Fitting a minibinder to a type IV pilus biogenesis protein

The starting design is a 94-residue minibinder with helices, loops and a short strand, and the predictions give it no settled place on its target. That target is a type IV pilus biogenesis protein from Octadecabacter, or possibly one domain of it.

Target sequence: MSTETTSPETALSATHVDAIDLSKPQLLGLFGGGDGPRALLRSPDGTIVTASVADVTPLGEVIAITDTYVLLRDEDATIRRLTLPA

Starting binder: DLLDEFLRGPLKFNDPGPYKAMKLGNPPIIYNLLKNIPKKVSKQQLKSLELFIDTIKHILKNEPLSKKGRKIFKKAYKKAKKTYKKAKKIYKKQ

This is the structural model for those sequences.
């Protein structure tokens, strides 16, 4: 049994791709229940916010929150998908 | 063991309070570090611990948790801070 969802360490991890990159936006957590789904987001400058769908955050507007990812839309209408690190 | 289940990755916890389910990132690095501090510590492992500590601190400060959930997050916070201190010392020595 493994809780790892990615490749074995010898395949993809050998390139240090699994390392945390604090210079990029990150999805830190997904919360369910209560008044609907919420996402815990971290901006590259270290700001952490909890957001619901339609909230505007430093990373953009939250368009969708699922149990595996968040969609964000910036002012240029570019859509970014953030997934929970595995 | 609730703390052990909380720390396995992805970090998952069913909180009977206002959040029925919680998922947090950083699963294998954090779990392994909290269970056994390695003889050599990388800068990435220190960054992972810092991020985890900041995340748990934010949740404890700002999010509604049941008594059970808050207790588990407090235990994780304390253990992470102790582990970070030890890991940082190892990193500086090597």
């Amino acid at each position: 049994m493994s809780t790892e969802t990615t490749s074995p360490e010898t395949a993809l991890s050998a390139t240090h791709v699994d390392a945390i990159d604090l210079s990029k936006p990150q999805l830190l957590g997904l919360f369910g229940g209560g008044d609907g789904p919420r996402a815990l987001l971290r901006s590259p400058d270290g700001t952490i916010v909890t957001a619901s769908v339609a909230d505007v955050t430093p990373l953009g507007e939250v368009i969708a929150i699922t149990d595996t990812y968040v969609l964000l839309r910036d002012e240029d209408a570019t859509i970014r998908r953030l997934t929970l690190p595995a | 063991d609730l703390l052990d289940e909380f720390l396995r990755g992805p970090l998952k916890f069913n909180d009977p309070g206002p959040y029925k389910a919680m998922k947090l990132g950083n699963p294998p690095i954090i779990y392994n570090l909290l269970k056994n501090i390695p003889k050599k510590v990388s800068k990435q492992q220190l960054k992972s611990l810092e991020l985890f500590i900041d995340t748990i601190k934010h949740i404890l400060k700002n999010e509604p948790l049941s008594k059970k959930g808050r207790k588990i997050f407090k235990k994780a916070y304390k253990k992470a801070k102790k582990t970070y201190k030890k890991a940082k010392k190892i990193y500086k020595k090597q």

All structures here are predicted, and the binding verdicts are computed from them, not measured. Each step modifies the best design so far and is judged against it, and only improvements are carried forward.

Step 1 pairs Y19K with L51A, and the pair is predicted to be detrimental to binding. A binder loop trades an aromatic ring for a positive charge, while the third helix loses hydrophobic bulk. Neither version docks reliably, so contacts cannot explain the loss.

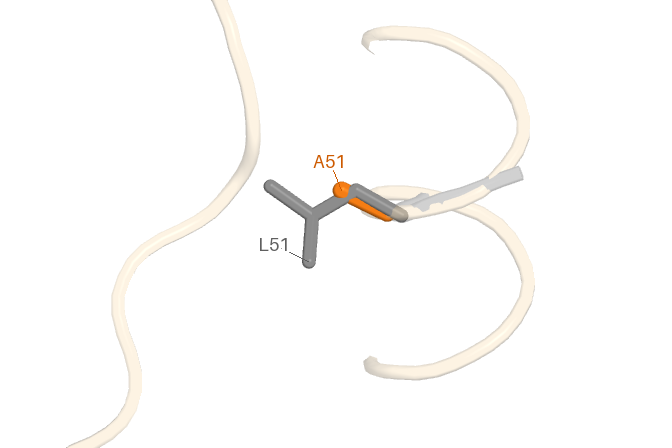
L51A with the old binder overlaid on the new pose, the old side chain gray and the new one orange; target residues, blue in close-ups, are too distant to appear. Here and below, any dashes link polar atoms that lie close in one sampled model; the discussion ignores those that don't recur across predictions.

Step 2 is L24I, and my read is a probable loss in predicted affinity. Isoleucine moves the side chain's branch closer to the backbone of the binder's strand. Strands usually welcome that shape, but the binder still has no dependable pose to interpret.

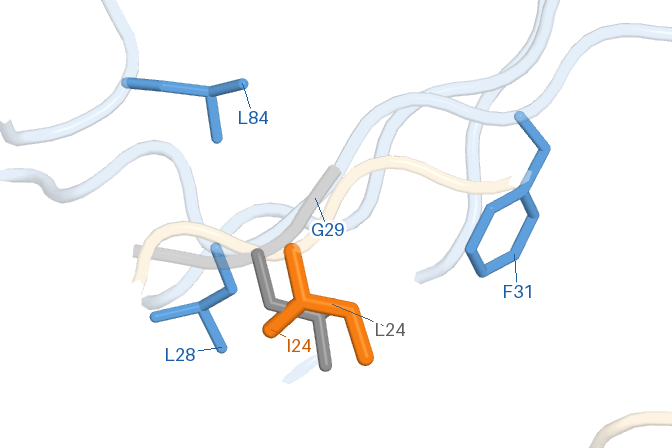
L24I beside target Leu28, Gly29, Phe31 and Leu84.

In step 3, modeling suggests that E63D costs the binder affinity. This loop substitution keeps the negative charge and shortens its reach by one carbon. With placement uncertain before and after, no particular contact can be blamed.

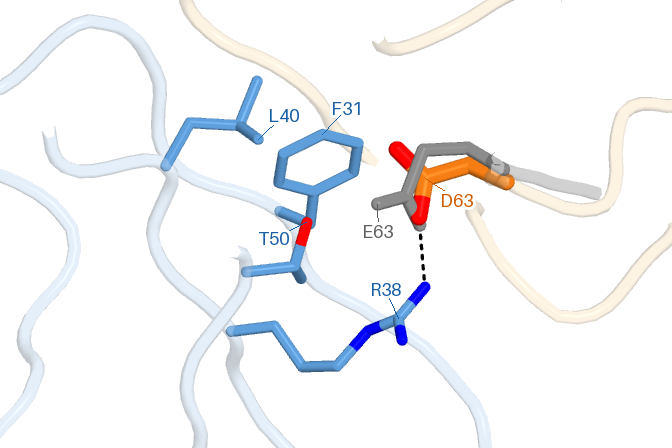
E63D with target Phe31, Arg38, Leu40 and Thr50.

Applied together in step 4, K23L and H58K are predicted to weaken binding. They remove a positive charge from the binder's strand and add one to its third helix. The complex remains ill defined, and the starting sequence is still the best design so far.

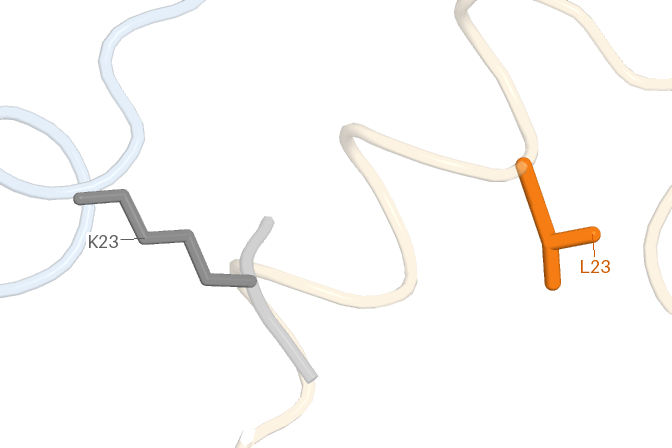
K23L with the old binder overlaid on the new pose and no target residue near enough to draw.

Step 5 combines K20Q and T55S, which I read as a probable gain in predicted affinity. The binder now takes up a definite position. Its Gln20, in the strand, forms a backbone hydrogen bond with target Gly32, while its Ser55, in the third helix, just grazes target Leu28 and Leu40. Removing a charge could help the strand settle, and removing a methyl group could help the helix approach, but the effects cannot be separated. Both substitutions are kept.

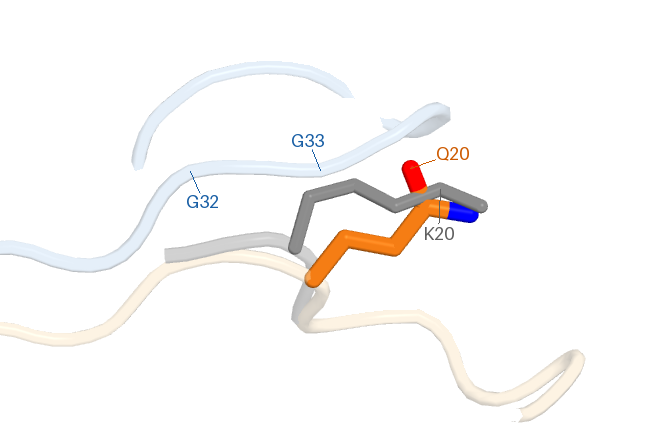
K20Q next to target Gly32 and Gly33.

With N26A and H58S in step 6, modeling suggests that the binder loses affinity. Binder Asn26 had rested against target Pro85 and bonded to its backbone. Binder His58 had lain against target Leu40, Ile48 and Val49 while hydrogen bonding to Thr50. With both side chains shortened, the pose becomes uncertain again, plausibly because one or both helped anchor it.

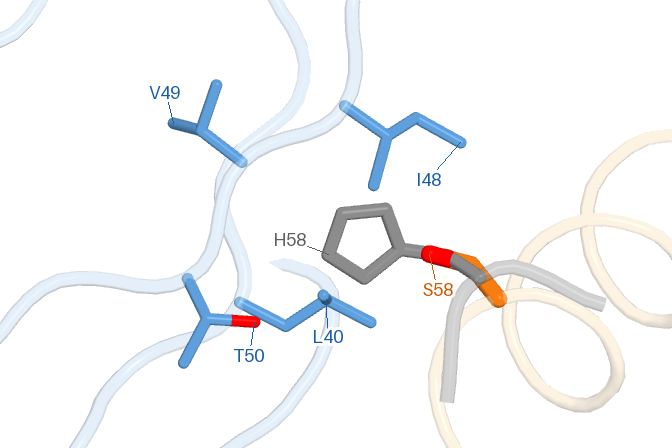
H58S with target Leu40, Ile48, Val49 and Thr50.

Step 7, M22V, is predicted to be neutral for binding. Methionine and valine at this position in the binder's strand both lean on target Phe31, so the smaller hydrophobic group appears adequate in this design. With no gain, Met22 stays.

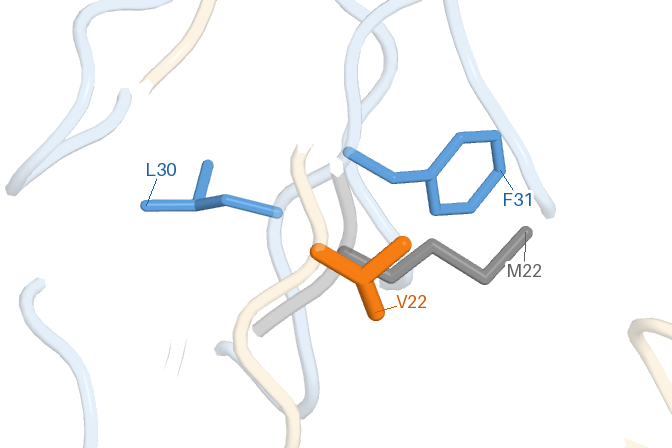
M22V beside target Leu30 and Phe31.

My read on step 8, L11M with A21Y, is probably a large gain in predicted affinity. Binder Ala21 already made a backbone hydrogen bond with target Gly32. Tyrosine preserves it and also lies against target Phe31 and Gly32. New contacts appear elsewhere too, between binder Gln20 and target Gly33 and between binder Glu63 and target Phe31.

Glycine leaves an open patch on a strand that an aromatic ring can cover, which offers a plausible explanation. Binder position 11, in a loop, has no lasting contact in either form, though an indirect contribution cannot be excluded. The pair is carried forward and shares the credit.

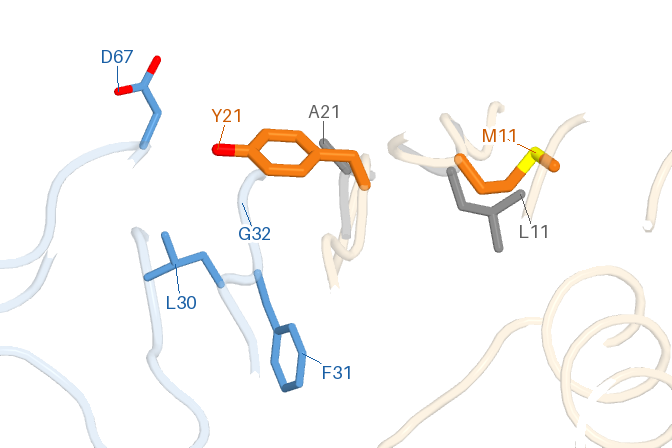
A21Y and L11M, with target Leu30, Phe31, Gly32 and Asp67.

In step 9, modeling suggests that Y19L and Q20Y sharply reduce affinity. Binder Tyr19 had touched target Phe31 and Arg38 and hydrogen bonded to the arginine, whereas leucine retains only Phe31. Binder Tyr20 keeps the backbone bond and covers target Gly32 as well as Gly33, but binder Asn26 loses its backbone bond to target Pro85. Losing the Arg38 interaction is a reasonable suspect, since leucine has neither ring nor hydroxyl, although this pair cannot establish it.

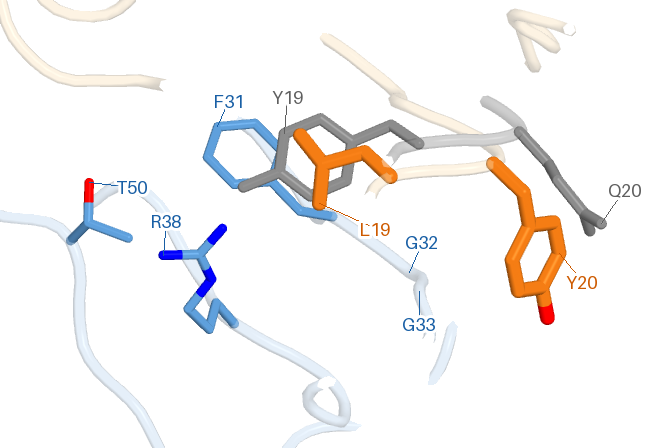
Y19L and Q20Y among target Phe31, Gly32, Gly33, Arg38 and Thr50.

Step 10, K57E, is predicted to leave binding about the same. Neither side chain at this position in the binder's third helix consistently reaches the target, which probably explains why even a charge reversal matters little. It is not adopted.

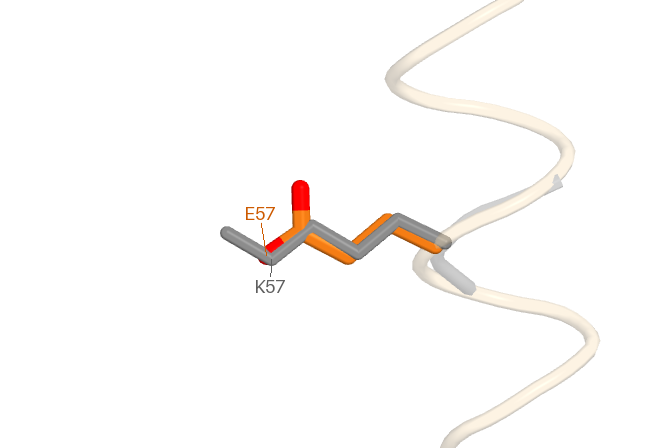
K57E, with no target residue close enough to show.

Step 11 brings Y19D and K23A, and I read it as a probable steep loss in predicted affinity. Besides giving up the ring that met target Phe31 and Arg38, the binder loses Lys23, which had paired backbones with target Leu30, hydrogen bonded to the backbone of Asp67 and lain along Leu84. Alanine could still pair backbones but lacks lysine's reach. The binder no longer docks convincingly, and either substitution could be responsible.

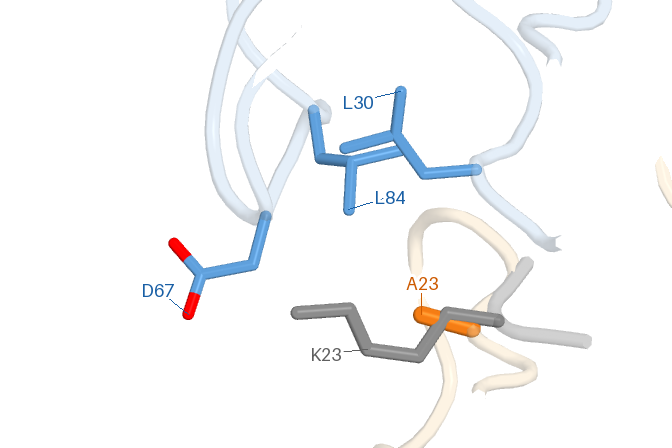
K23A with target Leu30, Asp67 and Leu84.

Step 12 tries M22V again, and modeling now suggests that the binder loses affinity. Both side chains still meet target Phe31, so the contacts do not explain the difference. Since step 7 the binder has acquired Met11 and Tyr21, and perhaps the neighboring ring makes the fit more demanding. A substitution tolerated in one background need not be tolerated in another.

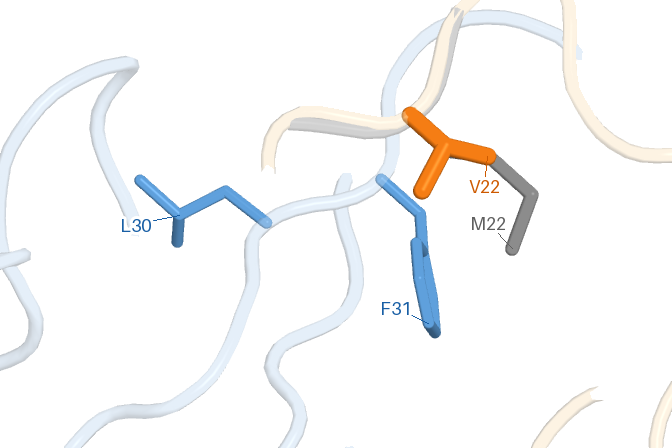
M22V alongside target Leu30 and Phe31.

Applied in step 13, K47E and L51T are predicted to be strongly detrimental to binding. Both sit in the binder's third helix. Its Lys47 had rested on target Ile20 and Leu22, while glutamate finds no regular partner. Its Leu51 had reached target Ile20, Leu22, Leu28 and Arg42, while threonine reaches only Leu28. Binder Gln44 also loses a hydrogen bond to the backbone of target Ile20. This largely hydrophobic patch seems to prefer longer stretches of hydrocarbon, which even lysine supplies.

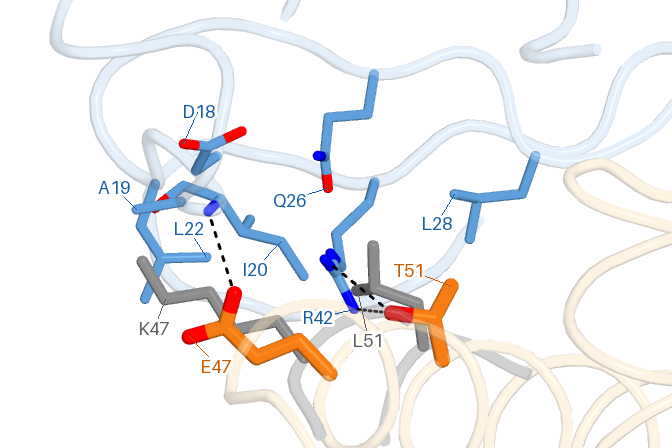
L51T and K47E with target residues including Ile20, Leu22, Leu28 and Arg42.

Here's my read on step 14, P18G with H58Y: probably a large drop in predicted affinity. Binder Tyr58 looks comfortable, keeping histidine's hydrophobic partners and adding a hydrogen bond to the backbone of target Thr50. However, the backbone bond from binder Pro18 to target Gly34 disappears, leaving glycine only brushing Gly33 and Gly34, and binder Glu63 stops resting on target Thr50. Glycine may loosen the loop, or the larger ring may displace a neighbor. Extra local contacts do not ensure a better interface.

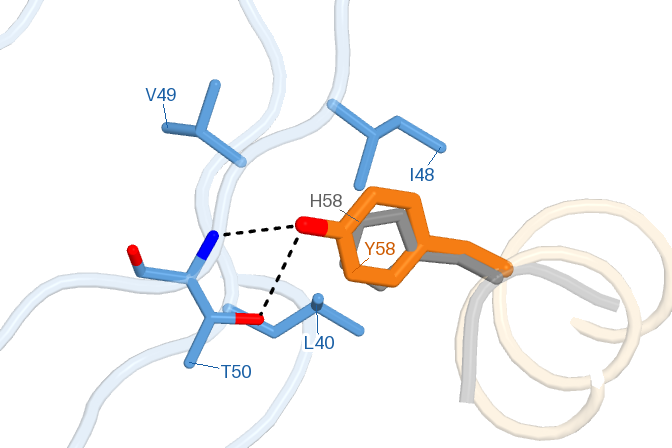
H58Y beside target Leu40, Ile48, Val49 and Thr50.

In step 15, modeling suggests that the binder gains affinity upon N36G. This binder loop position has no persistent contact with the target before or after, so the interface offers no direct explanation. Glycine may allow a more comfortable turn, but that is conjecture. N36G joins the best design so far.

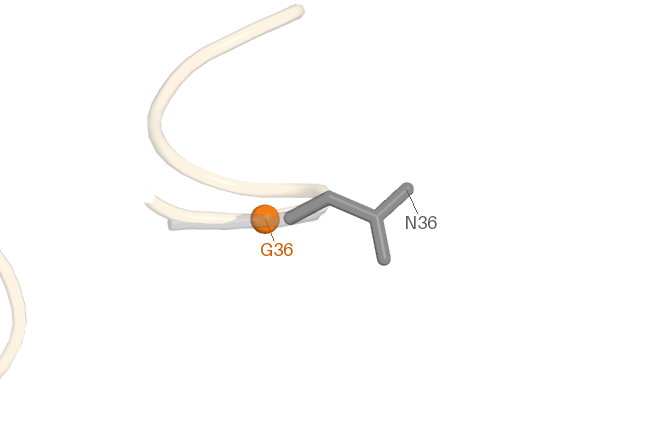
N36G, with no target residue within drawing distance.

Step 16 revisits L24I, which is predicted to be very detrimental to binding. Binder Leu24 lightly touches target Leu28, Gly29, Phe31, Leu40 and Leu84, and isoleucine no longer reaches Leu40 or Leu84. Binder Asn26 swaps its bond to the backbone of target Pro85 for one to that of Ala86, binder Pro27 leaves target Ala86, and binder Glu63 leaves target Phe31. Branching near the backbone may shift the strand and the loop after it. The direction agrees with step 2.

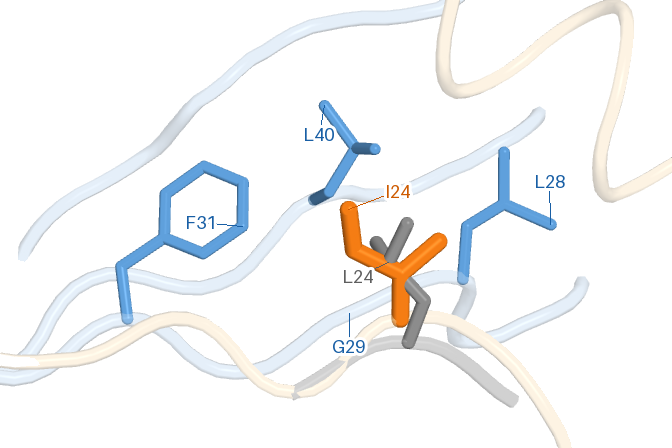
L24I with target Leu28, Gly29, Phe31 and Leu40.

Step 17 combines Q20Y and Q44Y, and my read is probably no real difference in predicted affinity. Binder Tyr20 keeps the backbone bond and spreads over target Gly32, Gly33 and Gly34. Binder Tyr44, in the third helix, adds target His16 and Ala19 to glutamine's contact with Ile20. Meanwhile, binder Tyr19 loses contact with target Arg38, so gains and losses may cancel. Neither substitution is kept, but the result hints that Y19L was the more damaging part of step 9.

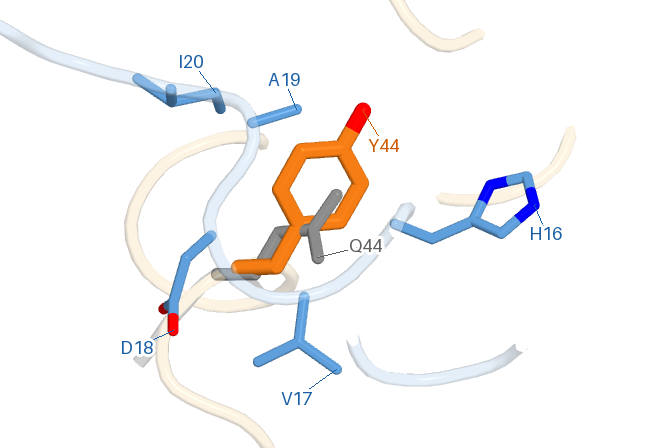
Q44Y beside the target stretch from His16 to Ile20.

Upon S55M in step 18, modeling suggests that the binder loses a great deal of affinity. Methionine presses against target Leu28 and Leu40, which serine only skimmed, and binder Leu24 settles onto target Phe31. Yet binder Lys47 loses both its hydrogen bond and its packing with target Ile20, and binder Pro27 parts from target Ala86. The longer side chain may act as a wedge under the helix, an idea consistent with the move to a smaller residue in step 5.

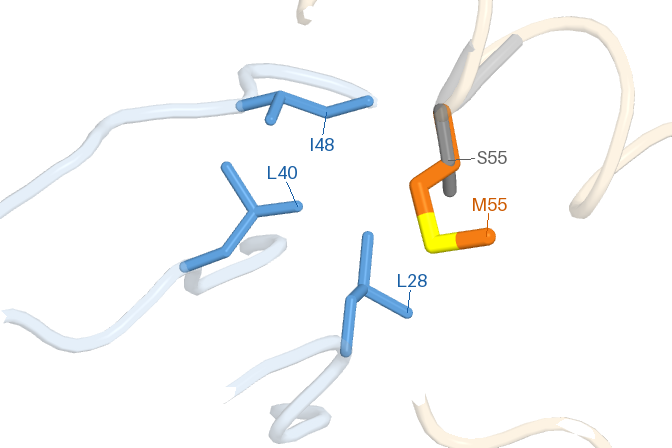
S55M with target Leu28, Leu40 and Ile48, the old binder overlaid on the new pose.

In step 19, Y19I and H58N are predicted to weaken binding greatly. Binder Ile19 keeps target Phe31 but misses Arg38. Binder Asn58 keeps only target Ile48, giving up Leu40, Val49 and the hydrogen bond to Thr50. Binder Ile59 also loses target Phe31, and binder Glu63 no longer rests on target Thr50, although it gains a salt bridge to target Arg38. That charge pair apparently cannot make up for the coverage lost with the rings.

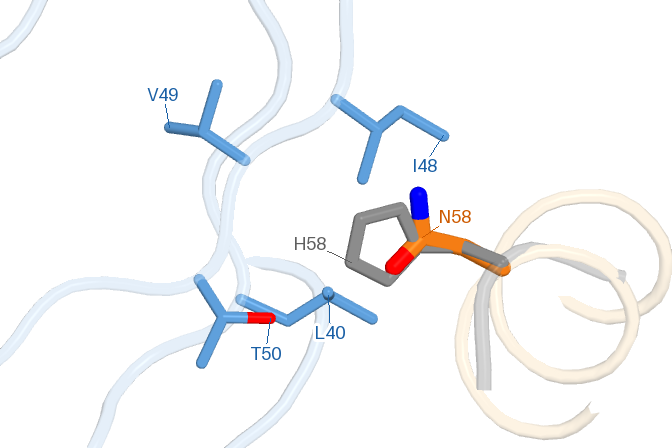
H58N with target Leu40, Ile48, Val49 and Thr50.

The best design overall is the one from step 15, carrying L11M, K20Q, A21Y, N36G and T55S. It is predicted to bind far better than the start, with a confidently modeled interface.

Final binder: DLLDEFLRGPMKFNDPGPYQYMKLGNPPIIYNLLKGIPKKVSKQQLKSLELFIDSIKHILKNEPLSKKGRKIFKKAYKKAKKTYKKAKKIYKKQ

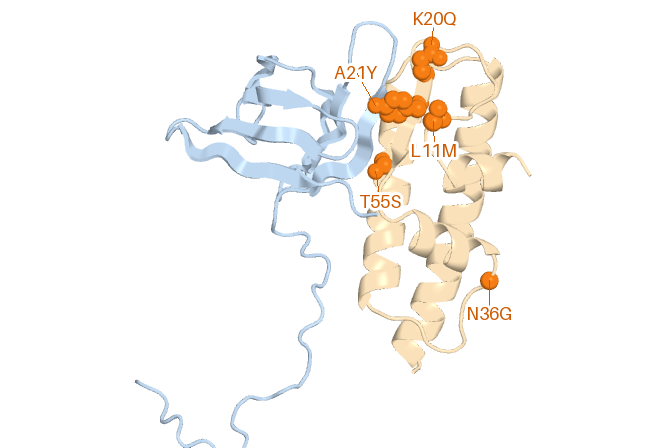
The whole final complex, with the target pale blue, the binder pale orange and side chains that differ from the start as orange spheres.

The predictions favor a binder that pairs its backbone with the target's exposed strand and the loop that follows. Binder Pro18 bonds to target Gly34, Gln20 and Tyr21 to target Gly32, Lys23 to target Leu30, and Gly25 to target Leu28. Beyond them, binder Asn26, Pro27 and Pro28 hold the target's tail at Pro85 and Ala86. Target Phe31 is a hub, surrounded by binder Tyr19, Tyr21, Met22, Ile59 and Glu63. The favored design has aromatic rings at binder positions 19 and 21, methionine at 22, a long lysine at 23 and leucine at 24.

Along the binder's third helix, the predictions favor the hydrocarbon reach of Lys47 and Leu51 over target Ile20 and Leu22, a small residue at binder position 55, and histidine at 58 to combine hydrophobic contact with a hydrogen bond to target Thr50. Away from the interface, they favor glycine at binder position 36.

The clearest things to avoid in the binder, each tested alone, are isoleucine at 24, methionine at 55 and, once Met11 and Tyr21 are present, valine at 22. Paired substitutions argue less directly against removing the ring at 19, replacing Pro18 or His58, or shortening the side chains at 23, 26, 47 and 51. In these models, added bulk pays off only when the strand, the helix and the grip on the target's tail all stay in place.